# Mutating a nanobody against a RdgB/HAM1 pyrophosphatase

The target was a non-canonical purine NTP pyrophosphatase (RdgB/HAM1 family) from the Microgenomates group.

Target sequence: MRKVLFGTTNLNKVKEASEILGVDVGSVNFEIDEVQSLDPVIVATKKSRAYFEKTKRAVFVEDVSLSFDQLNGLPGTYINDFAKAIGNQGLIKCIGKNGARGAEAKVTIVYKDKAIEKIFVGRVKGIIAKKEKGSNGFGWDSIFIPEGSKKTFAQMSLTEKNKYSMRAIAFKKFHNWLKKK

Starting nanobody, numbered sequentially: QVKLEESGGGLVQAGGSLRLSCAASERTFSRYDSAWFRQAPGAEREFVAVIRSDGGSTYYADSVKGRFTISRDNAKVTVYLQMNNLKREDTAVYFCAVMRSRDDDGPSISRLYWGQGTQVTVSS

Predicted complex (target, then binder):
Amino acid sequence: MRKVLFGTTNLNKVKEASEILGVDVGSVNFEIDEVQSLDPVIVATKKSRAYFEKTKRAVFVEDVSLSFDQLNGLPGTYINDFAKAIGNQGLIKCIGKNGARGAEAKVTIVYKDKAIEKIFVGRVKGIIAKKEKGSNGFGWDSIFIPEGSKKTFAQMSLTEKNKYSMRAIAFKKFHNWLKKK
Amino acid sequence: QVKLEESGGGLVQAGGSLRLSCAASERTFSRYDSAWFRQAPGAEREFVAVIRSDGGSTYYADSVKGRFTISRDNAKVTVYLQMNNLKREDTAVYFCAVMRSRDDDGPSISRLYWGQGTQVTVSS
Repeated sequence: MRKVLFGTTNLNKVKEASEILGVDVGSVNFEIDEVQSLDPVIVATKKSRAYFEKTKRAVFVEDVSLSFDQLNGLPGTYINDFAKAIGNQGLIKCIGKNGARGAEAKVTIVYKDKAIEKIFVGRVKGIIAKKEKGSNGFGWDSIFIPEGSKKTFAQMSLTEKNKYSMRAIAFKKFHNWLKKK
Repeated sequence: QVKLEESGGGLVQAGGSLRLSCAASERTFSRYDSAWFRQAPGAEREFVAVIRSDGGSTYYADSVKGRFTISRDNAKVTVYLQMNNLKREDTAVYFCAVMRSRDDDGPSISRLYWGQGTQVTVSS
């Protein structure tokens, strides 16, 4: 990890990545060209290439998506745009009182260096809570209940969250690959 | 910066139809995914529909599926919302927005551009 940089503007992601990996994760942030796609591999791949071109160093990036069954996969990769527009309470309301509450959280990591480009995916099924619960974490953590738990991510400690988290799943795959590289 | 102007709102009887328009000031607007959101009096803003820039793929909130149709005309740099079989609960200010994501949580997230909104009022 010491020579691989996390391309992100989100310090919460860096903190979670460092906790998952048990080391301090280095990061860089730049204004990156806009990417519009509902395919998280396309989003993350284009982001990794932009960061590599800016740094000329080995980088990895992350795309986070949250897909609602009721909305045929929306917000998906637009989760941050939706959250900005309508908040976590508005996200809950998208489903409606009697709607299906199934959801999937996904993290897509793309590693890029001068020679290769490698993709790692973590996903967790769950449900959208009927109201916000908990004050831990960040983003939409207060509305997502992972399969296997009755708590939202925001009701968990970071250690507990990382037993279910799509980010932990993806970073474990990435770390195992880096150790063999 | 992109300026967005919504139009086509007004008063309509329940069961009626309206067509909203969202015109952009710049042709680069045609490269972005676009959305409609709405805000009823005393309520928080809610999602209505999204249309993609390059495939014409559309997605709808459950409350409007089958009644509302989002479309675009890239030559006119305009996105439309056709609203049929209107109900009293559709009464709201309707906002057009451009979907622009760079990073999922940074301070520069204010790239979601909004119009000023157009009022739709559905009478019984």

All structures and outcomes came from computational prediction, and none was measured.

## Round 1: D33Q/D104L

With D33Q/D104L, the modelled complex seemed more loosely bound, and the starting design remained the incumbent. The binder's Asp33 (CDR1) had hydrogen-bonded to the target's Tyr78, while its Asp104 (CDR3) had formed a salt bridge with target Lys13 and rested against Asn80. Both mutations removed a negative charge, but the variant could not be placed reliably, leaving the cause open.

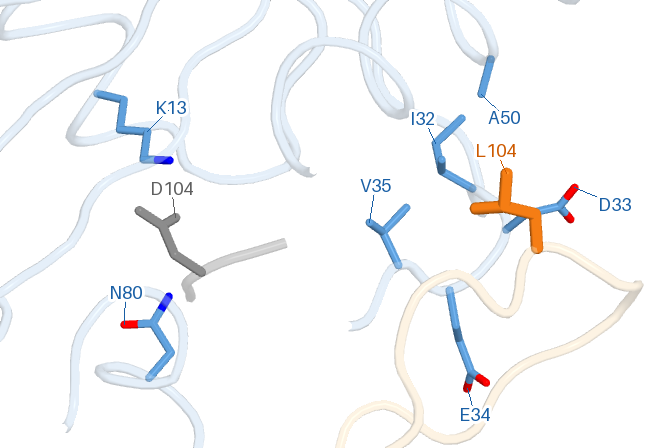
D104L near target Lys13 and Asn80, overlaid on the earlier pose, with the old side chain gray, the new one orange and target residues blue. Dashes in these pictures mark polar contacts in a single prediction; the text goes by what most predictions agree on, which may be fewer bonds.

## Round 2: V50N/R52K

V50N/R52K gave a worse predicted binder and was dropped. In CDR2, Val50 had lain against the target's Phe82 and Arg52 against its Leu38. The new pose was uncertain. A polar asparagine may have suited the aromatic ring poorly, although the shorter lysine could also have contributed.

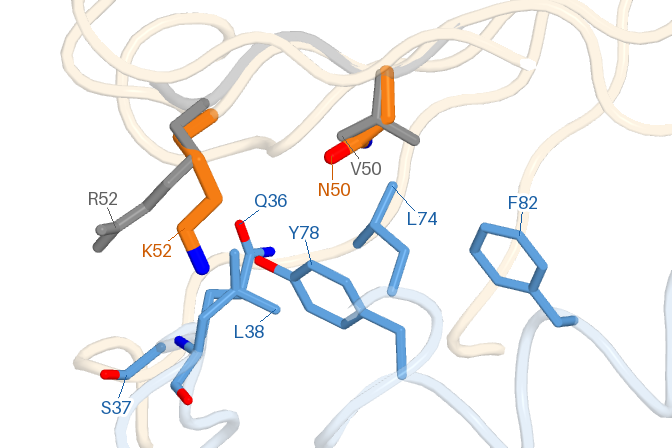
V50N/R52K overlaid on the earlier pose, near target Leu38 and Phe82.

## Round 3: Y59H/S101A

The model suggested that Y59H/S101A had little effect on recognition of the target, so the incumbent stayed. In CDR2, Tyr59 had touched the target's Leu38 and Leu74, whereas histidine met Leu71. CDR3 position 101 made only glancing contact as either residue. The pose shifted, and the binder's Arg52 gained target Leu74 while its Arg100 lost Glu34 and Asp81, changes that may have offset each other.

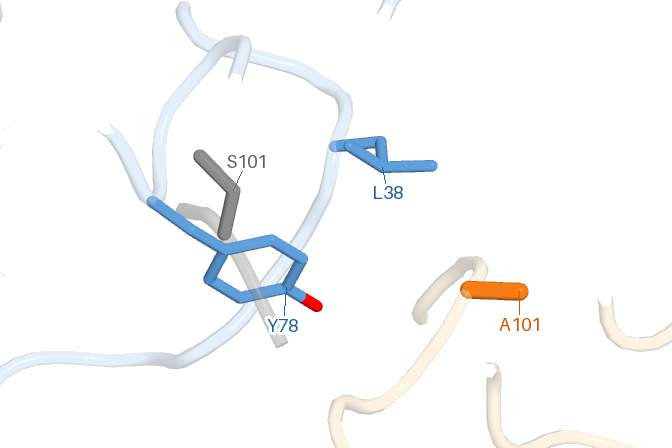
S101A near target Leu38 and Tyr78, with the old binder overlaid on the new pose.

## Round 4: Y32N/M99K

Grafting Y32N/M99K onto the incumbent greatly loosened its predicted grip, and the pair was discarded. Tyr32 (CDR1) had rested on the target's Gln36, and Met99 (CDR3) against its Tyr78, Asp81 and Phe82. No dependable pose emerged. A charged lysine beside two aromatic rings was a plausible cost, as was losing the tyrosine ring.

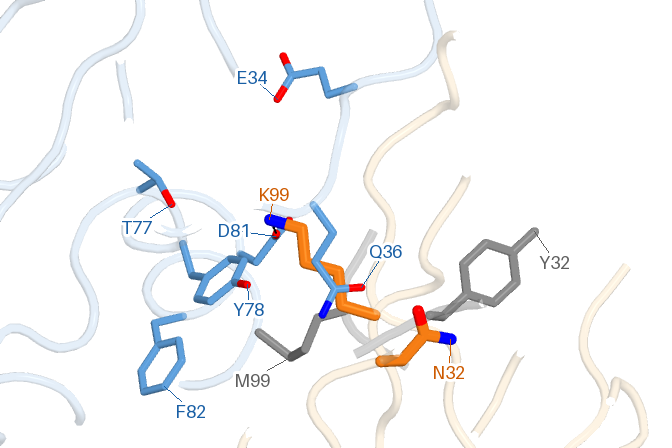
Y32N/M99K with target Gln36, Tyr78, Asp81 and Phe82.

## Round 5: D33N/S101I

Given D33N/S101I, the model expected diminished binding, and neither mutation was kept. Asparagine might have altered the hydrogen bond from binder position 33 to the target's Tyr78. Isoleucine added greasy bulk where Ser101 had grazed the target's Glu34, Val35 and Asp81. Without a trustworthy structure, neither explanation could be checked.

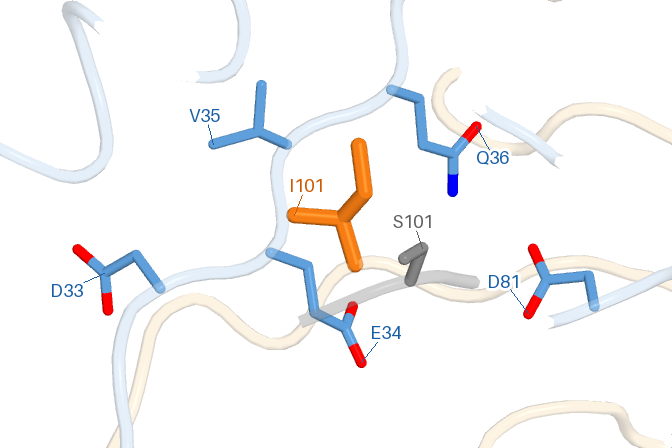
S101I overlaid on the earlier pose, near target Glu34, Val35 and Asp81.

## Round 6: D104L

As far as predicted binding went, D104L alone was about neutral, and it was not adopted. Leucine gave up the salt bridge to the target's Lys13 and only brushed Lys47. In a shifted pose, the binder's Asp105 paired with Lys13 instead, apparently compensating. The loss in round 1 therefore probably came from D33Q or from the combination.

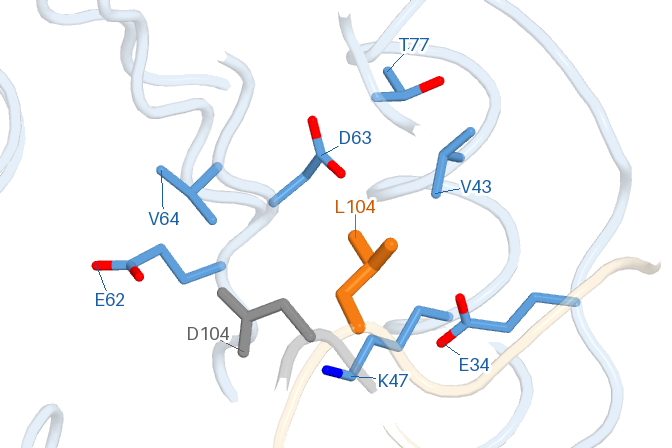
D104L with target Glu34, Val43, Lys47 and Thr77.

## Round 7: Y59L/I109E

With Y59L/I109E, the complex seemed less tightly bound in the prediction, so the incumbent stood. Leucine removed the binder's ring from beside the target's Leu38 and Leu74. Glutamate put a charge in CDR3 where Ile109 had skimmed target Lys84. The variant's placement was unreliable, and the old contacts did not explain the loss.

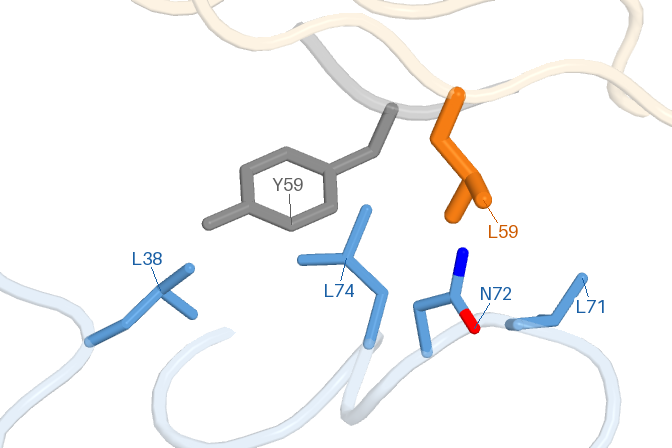
Y59L with target Leu38, Leu71, Asn72 and Leu74.

## Round 8: V50R/R52Q/S101T/R102N

V50R/R52Q/S101T/R102N produced a much worse predicted binder and was set aside. Arginine brought a long, charged side chain to the site facing the target's Phe82, and glutamine replaced the residue touching Leu38. In CDR3, Ser101 gained a methyl group, and Arg102 lost the charge that had engaged target Glu31 and Glu34. With four mutations and no clear pose, none could be singled out.

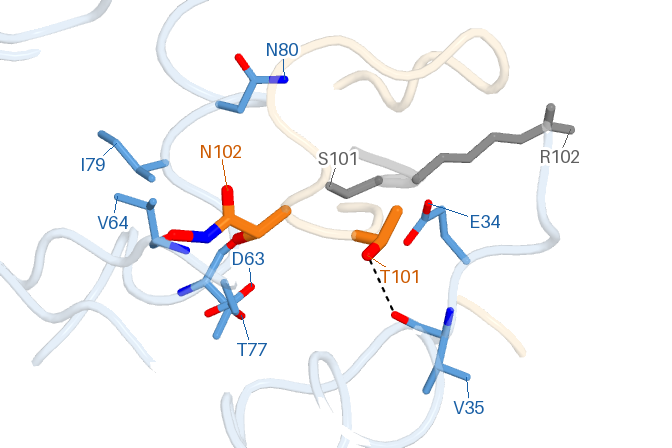
S101T/R102N with target Glu34, Val35, Thr77 and Asn80.

## Round 9: R102F/R111Y

The model suggested that R102F/R111Y strongly hindered recognition, and the incumbent was retained. Both CDR3 arginines had faced the target's Glu31 and Glu34, Arg102 through salt bridges and Arg111 more distantly. Two aromatic rings may have been a poor match for this acidic loop, though the variant's position was too uncertain to tell.

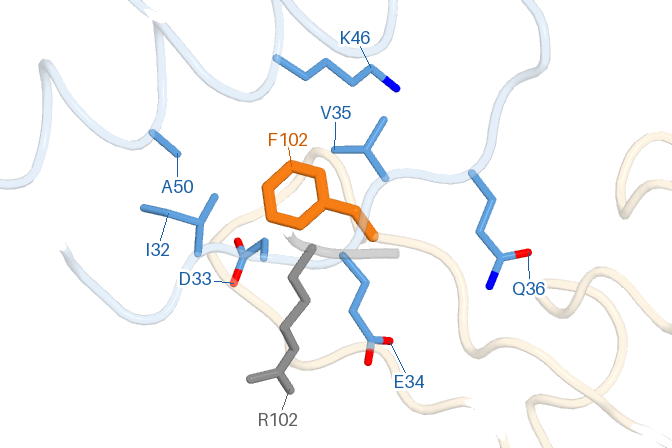
R102F overlaid on the earlier pose, near target Ile32, Glu34 and Val35.

## Round 10: Y59T/M99L/R102L/D103A

Grafting Y59T/M99L/R102L/D103A onto the incumbent greatly improved its predicted grip, and this variant became the new incumbent. Thr59 sat against the target's Leu71 and Leu74. Leu99 preserved methionine's contacts with target Tyr78 and Phe82, along with its backbone hydrogen bond to Gln36.

Leu102 gave up the salt bridges to target Glu31 and Glu34, and Ala103 gave up the bonds to Thr9 and Lys13. Their neighbours gained, however: Ser101 hydrogen-bonded to target Thr77, Asp104 met Thr9, and Asp105 met Lys13. CDR3 may have settled into a better fit, but no single mutation could be credited.

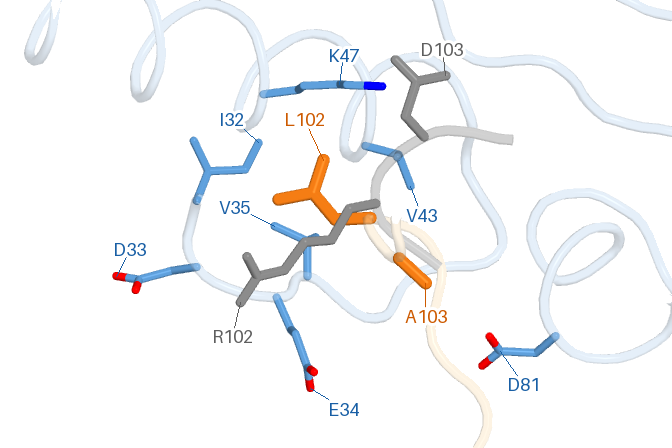
R102L/D103A near target Glu34, Val35, Val43 and Lys47, with the old binder overlaid on the new pose.

## Round 11: D33F/T59F/R100G/D105E

Given D33F/T59F/R100G/D105E, the model expected sharply reduced binding, and the set was rejected. Phenylalanine could not reproduce the hydrogen bond from binder Asp33 to target Tyr78, and it added bulk at position 59 beside target Leu71 and Leu74. Glycine removed Arg100's salt bridges to target Glu34 and Asp81, while glutamate lengthened the acid paired with Lys13. No pose was firm enough to separate these effects.

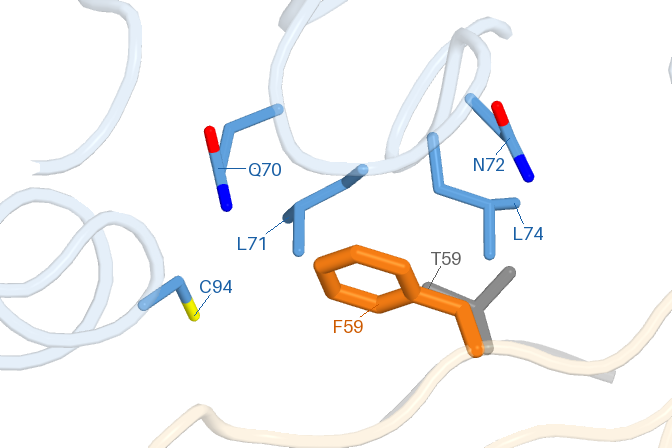
T59F overlaid on the earlier pose, near target Leu71, Asn72 and Leu74.

## Round 12: T59R/L102I

For predicted binding, T59R/L102I was highly detrimental, and the incumbent was unchanged. Arginine introduced a charge beside the target's Leu71 and Leu74. Isoleucine moved the branch point of a side chain that had only skirted target Val35, Val43 and Lys47. The arginine seemed the likelier cause, but it was not tested alone and the pose was unresolved.

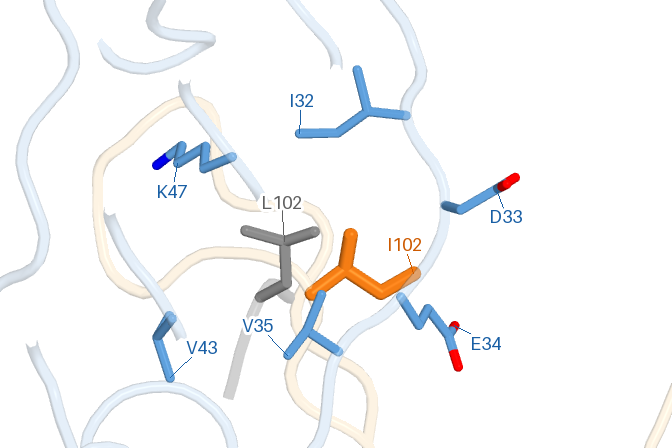
L102I overlaid on the earlier pose, near target Val35, Val43 and Lys47.

## Round 13: R100E

With R100E, the modelled complex seemed far more loosely bound, and Arg100 was kept. This CDR3 arginine had formed salt bridges with the target's Glu34 and Asp81. Although no reliable pose was obtained, the single mutation tied the loss to this position. Glutamate probably replaced attraction with repulsion.

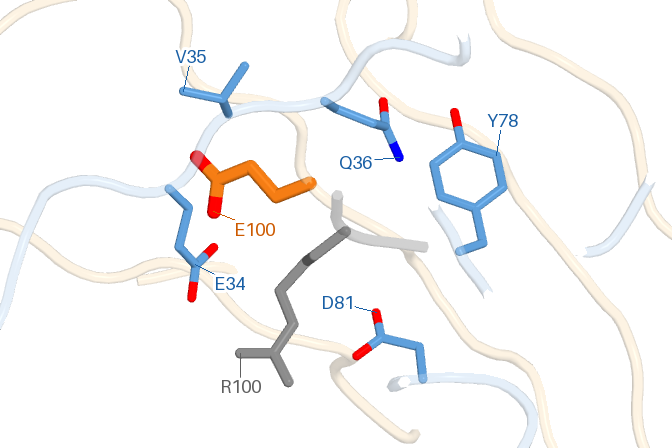
R100E overlaid on the earlier pose, near target Glu34 and Asp81.

## Round 14: D33M

D33M made essentially no difference to predicted binding and was not carried forward. Methionine traded the hydrogen bond to the target's Tyr78 for nonpolar contact with Leu38, Leu74 and Tyr78, plus a backbone bond to Gln36. The binder's Val50 and Ser101 each lost some contact. An acid was thus dispensable at position 33, perhaps because a flexible hydrophobic chain could make up for it.

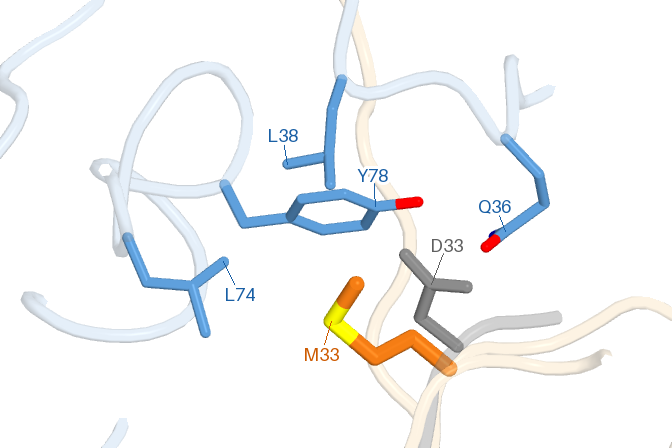
D33M with target Gln36, Leu38, Leu74 and Tyr78.

## Round 15: L102Q/I109K

The model suggested that L102Q/I109K enhanced recognition, and the variant became the incumbent. Leu102 had made only marginal contact, whereas glutamine lay against the target's Asn80. Ile109 had touched target Thr9, but lysine found no consistent partner. Polar side chains may have suited these CDR3 sites better, although the contacts explained little of the gain.

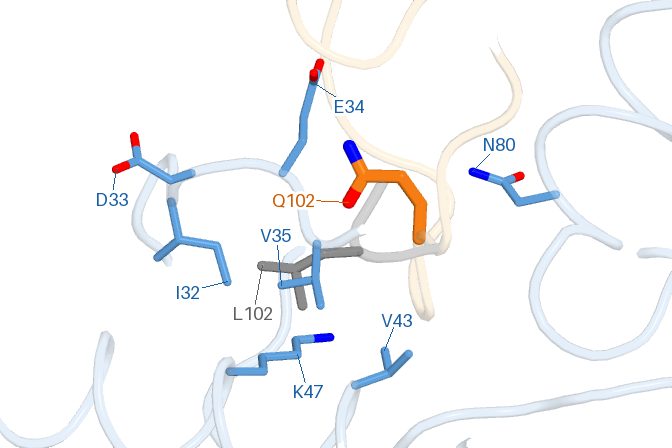
L102Q with target Val35, Val43, Lys47 and Asn80.

## Round 16: L112F

Grafting L112F onto the incumbent tightened its predicted grip, and the mutation was carried forward. Leu112, late in CDR3, had touched the target's Asp81 and Ala85. Phenylalanine kept Asp81 and reached Tyr78 and Phe82, while framework Phe37 moved from target Ala85 to Phe82. The binder's Thr59 and Gln102 gained hydrogen bonds as its Arg45 and Asp62 lost theirs. The resulting cluster of aromatic rings probably accounted for the improvement.

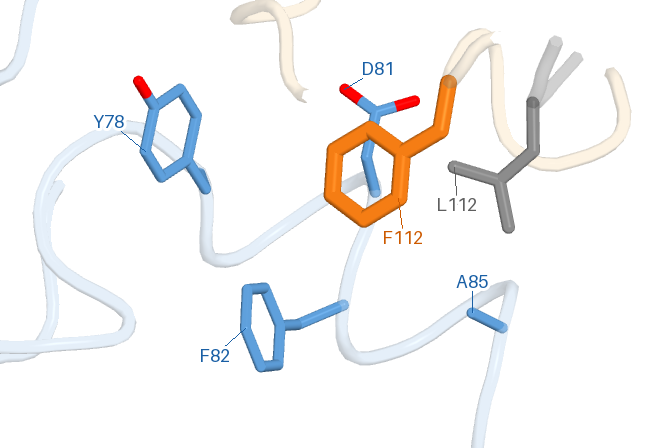
L112F with target Tyr78, Asp81, Phe82 and Ala85.

## Round 17: F112Y

Given F112Y, the model expected weaker binding, so Phe112 stayed. Tyrosine held no steady contact with the target's Tyr78, Asp81 or Phe82, and the previous round's gains at binder Phe37, Thr59 and Gln102 disappeared. The added hydroxyl was presumably too polar or too bulky for this site.

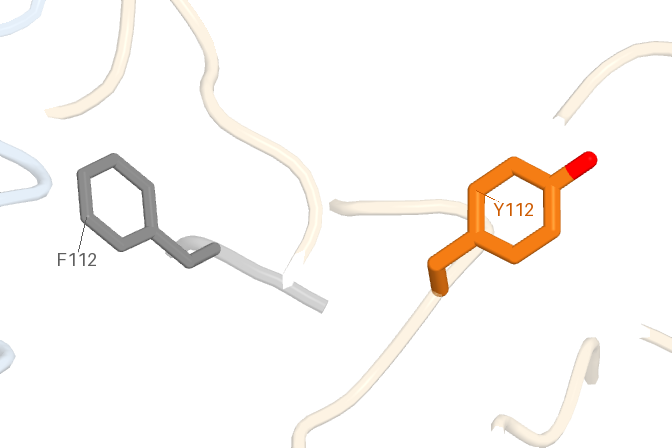
F112Y with the old binder overlaid on the new pose and no target residue near enough to be drawn.

## Round 18: S101R/S110N

In terms of predicted binding, S101R/S110N was roughly neutral, and the incumbent remained. In CDR3, Ser101 had hydrogen-bonded to the target's Val35, Ser37 and Thr77. Arginine formed a different network, including salt bridges to target Glu34 and Asp63. Asn110 kept serine's bond to the target's Asp81 backbone but lost contact with Lys84 and Ala85. Gains and losses appeared to cancel.

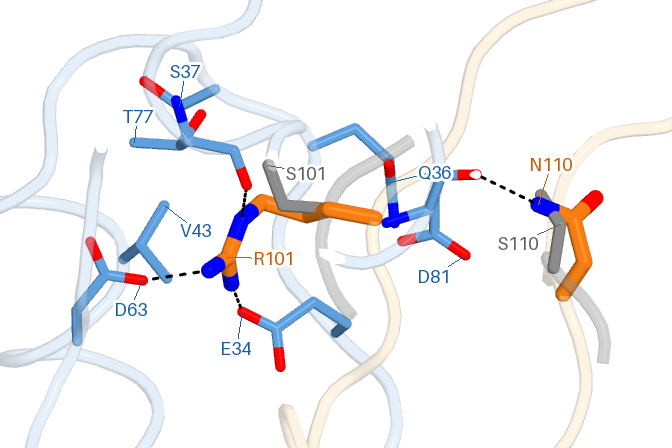
S101R/S110N with target Glu34, Asp63, Thr77 and Asp81.

## What the predictions favored

The best design came from round 16 and carried Y59T/M99L/R102Q/D103A/I109K/L112F. It had a confidently modelled interface and was predicted to bind far better than the starting nanobody.

Final sequence: QVKLEESGGGLVQAGGSLRLSCAASERTFSRYDSAWFRQAPGAEREFVAVIRSDGGSTTYADSVKGRFTISRDNAKVTVYLQMNNLKREDTAVYFCAVLRSQADDGPSKSRFYWGQGTQVTVSS

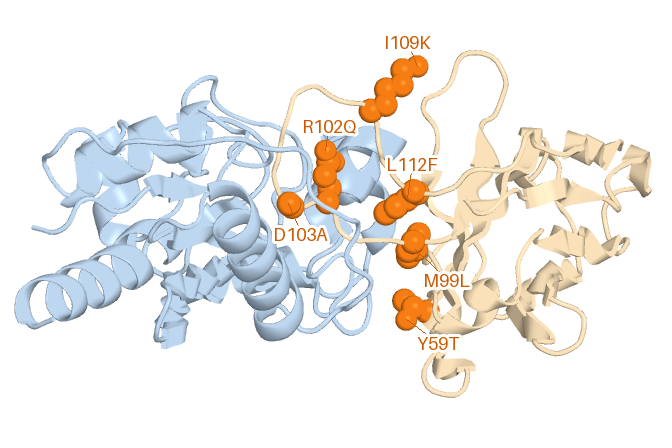
The final complex, with the target pale blue, the binder pale orange and side chains that differ from the start as orange spheres.

The predictions favored hydrophobic side chains against the target's Tyr78, Phe82 and neighbouring residues. The binder supplied Leu99, Phe112 and framework Phe37 and Phe47, and at position 112 phenylalanine outperformed both leucine and tyrosine. Binder Val50 and the compact Thr59 covered target Leu74, with Thr59 also reaching Leu71.

Around this patch, the model favored matched charges and hydrogen bonds. The clearest case was binder Arg100 facing target Glu34. Binder Asp104 paired with target Lys13 and Lys47, though it had been replaceable in the starting design, where Asp105 could step in. Binder Ser101 and Gln102 added hydrogen bonds, and position 33 accepted either aspartate or methionine beside target Tyr78. Salt bridges were not all worth preserving, since the largest gain came with the loss of those at binder positions 102 and 103.

The predictions argued most directly against an acid at binder position 100 and tyrosine at 112. Polar or charged residues at 50, lysine at 99 and arginine at 59 also warranted caution, although each was tested only alongside other mutations.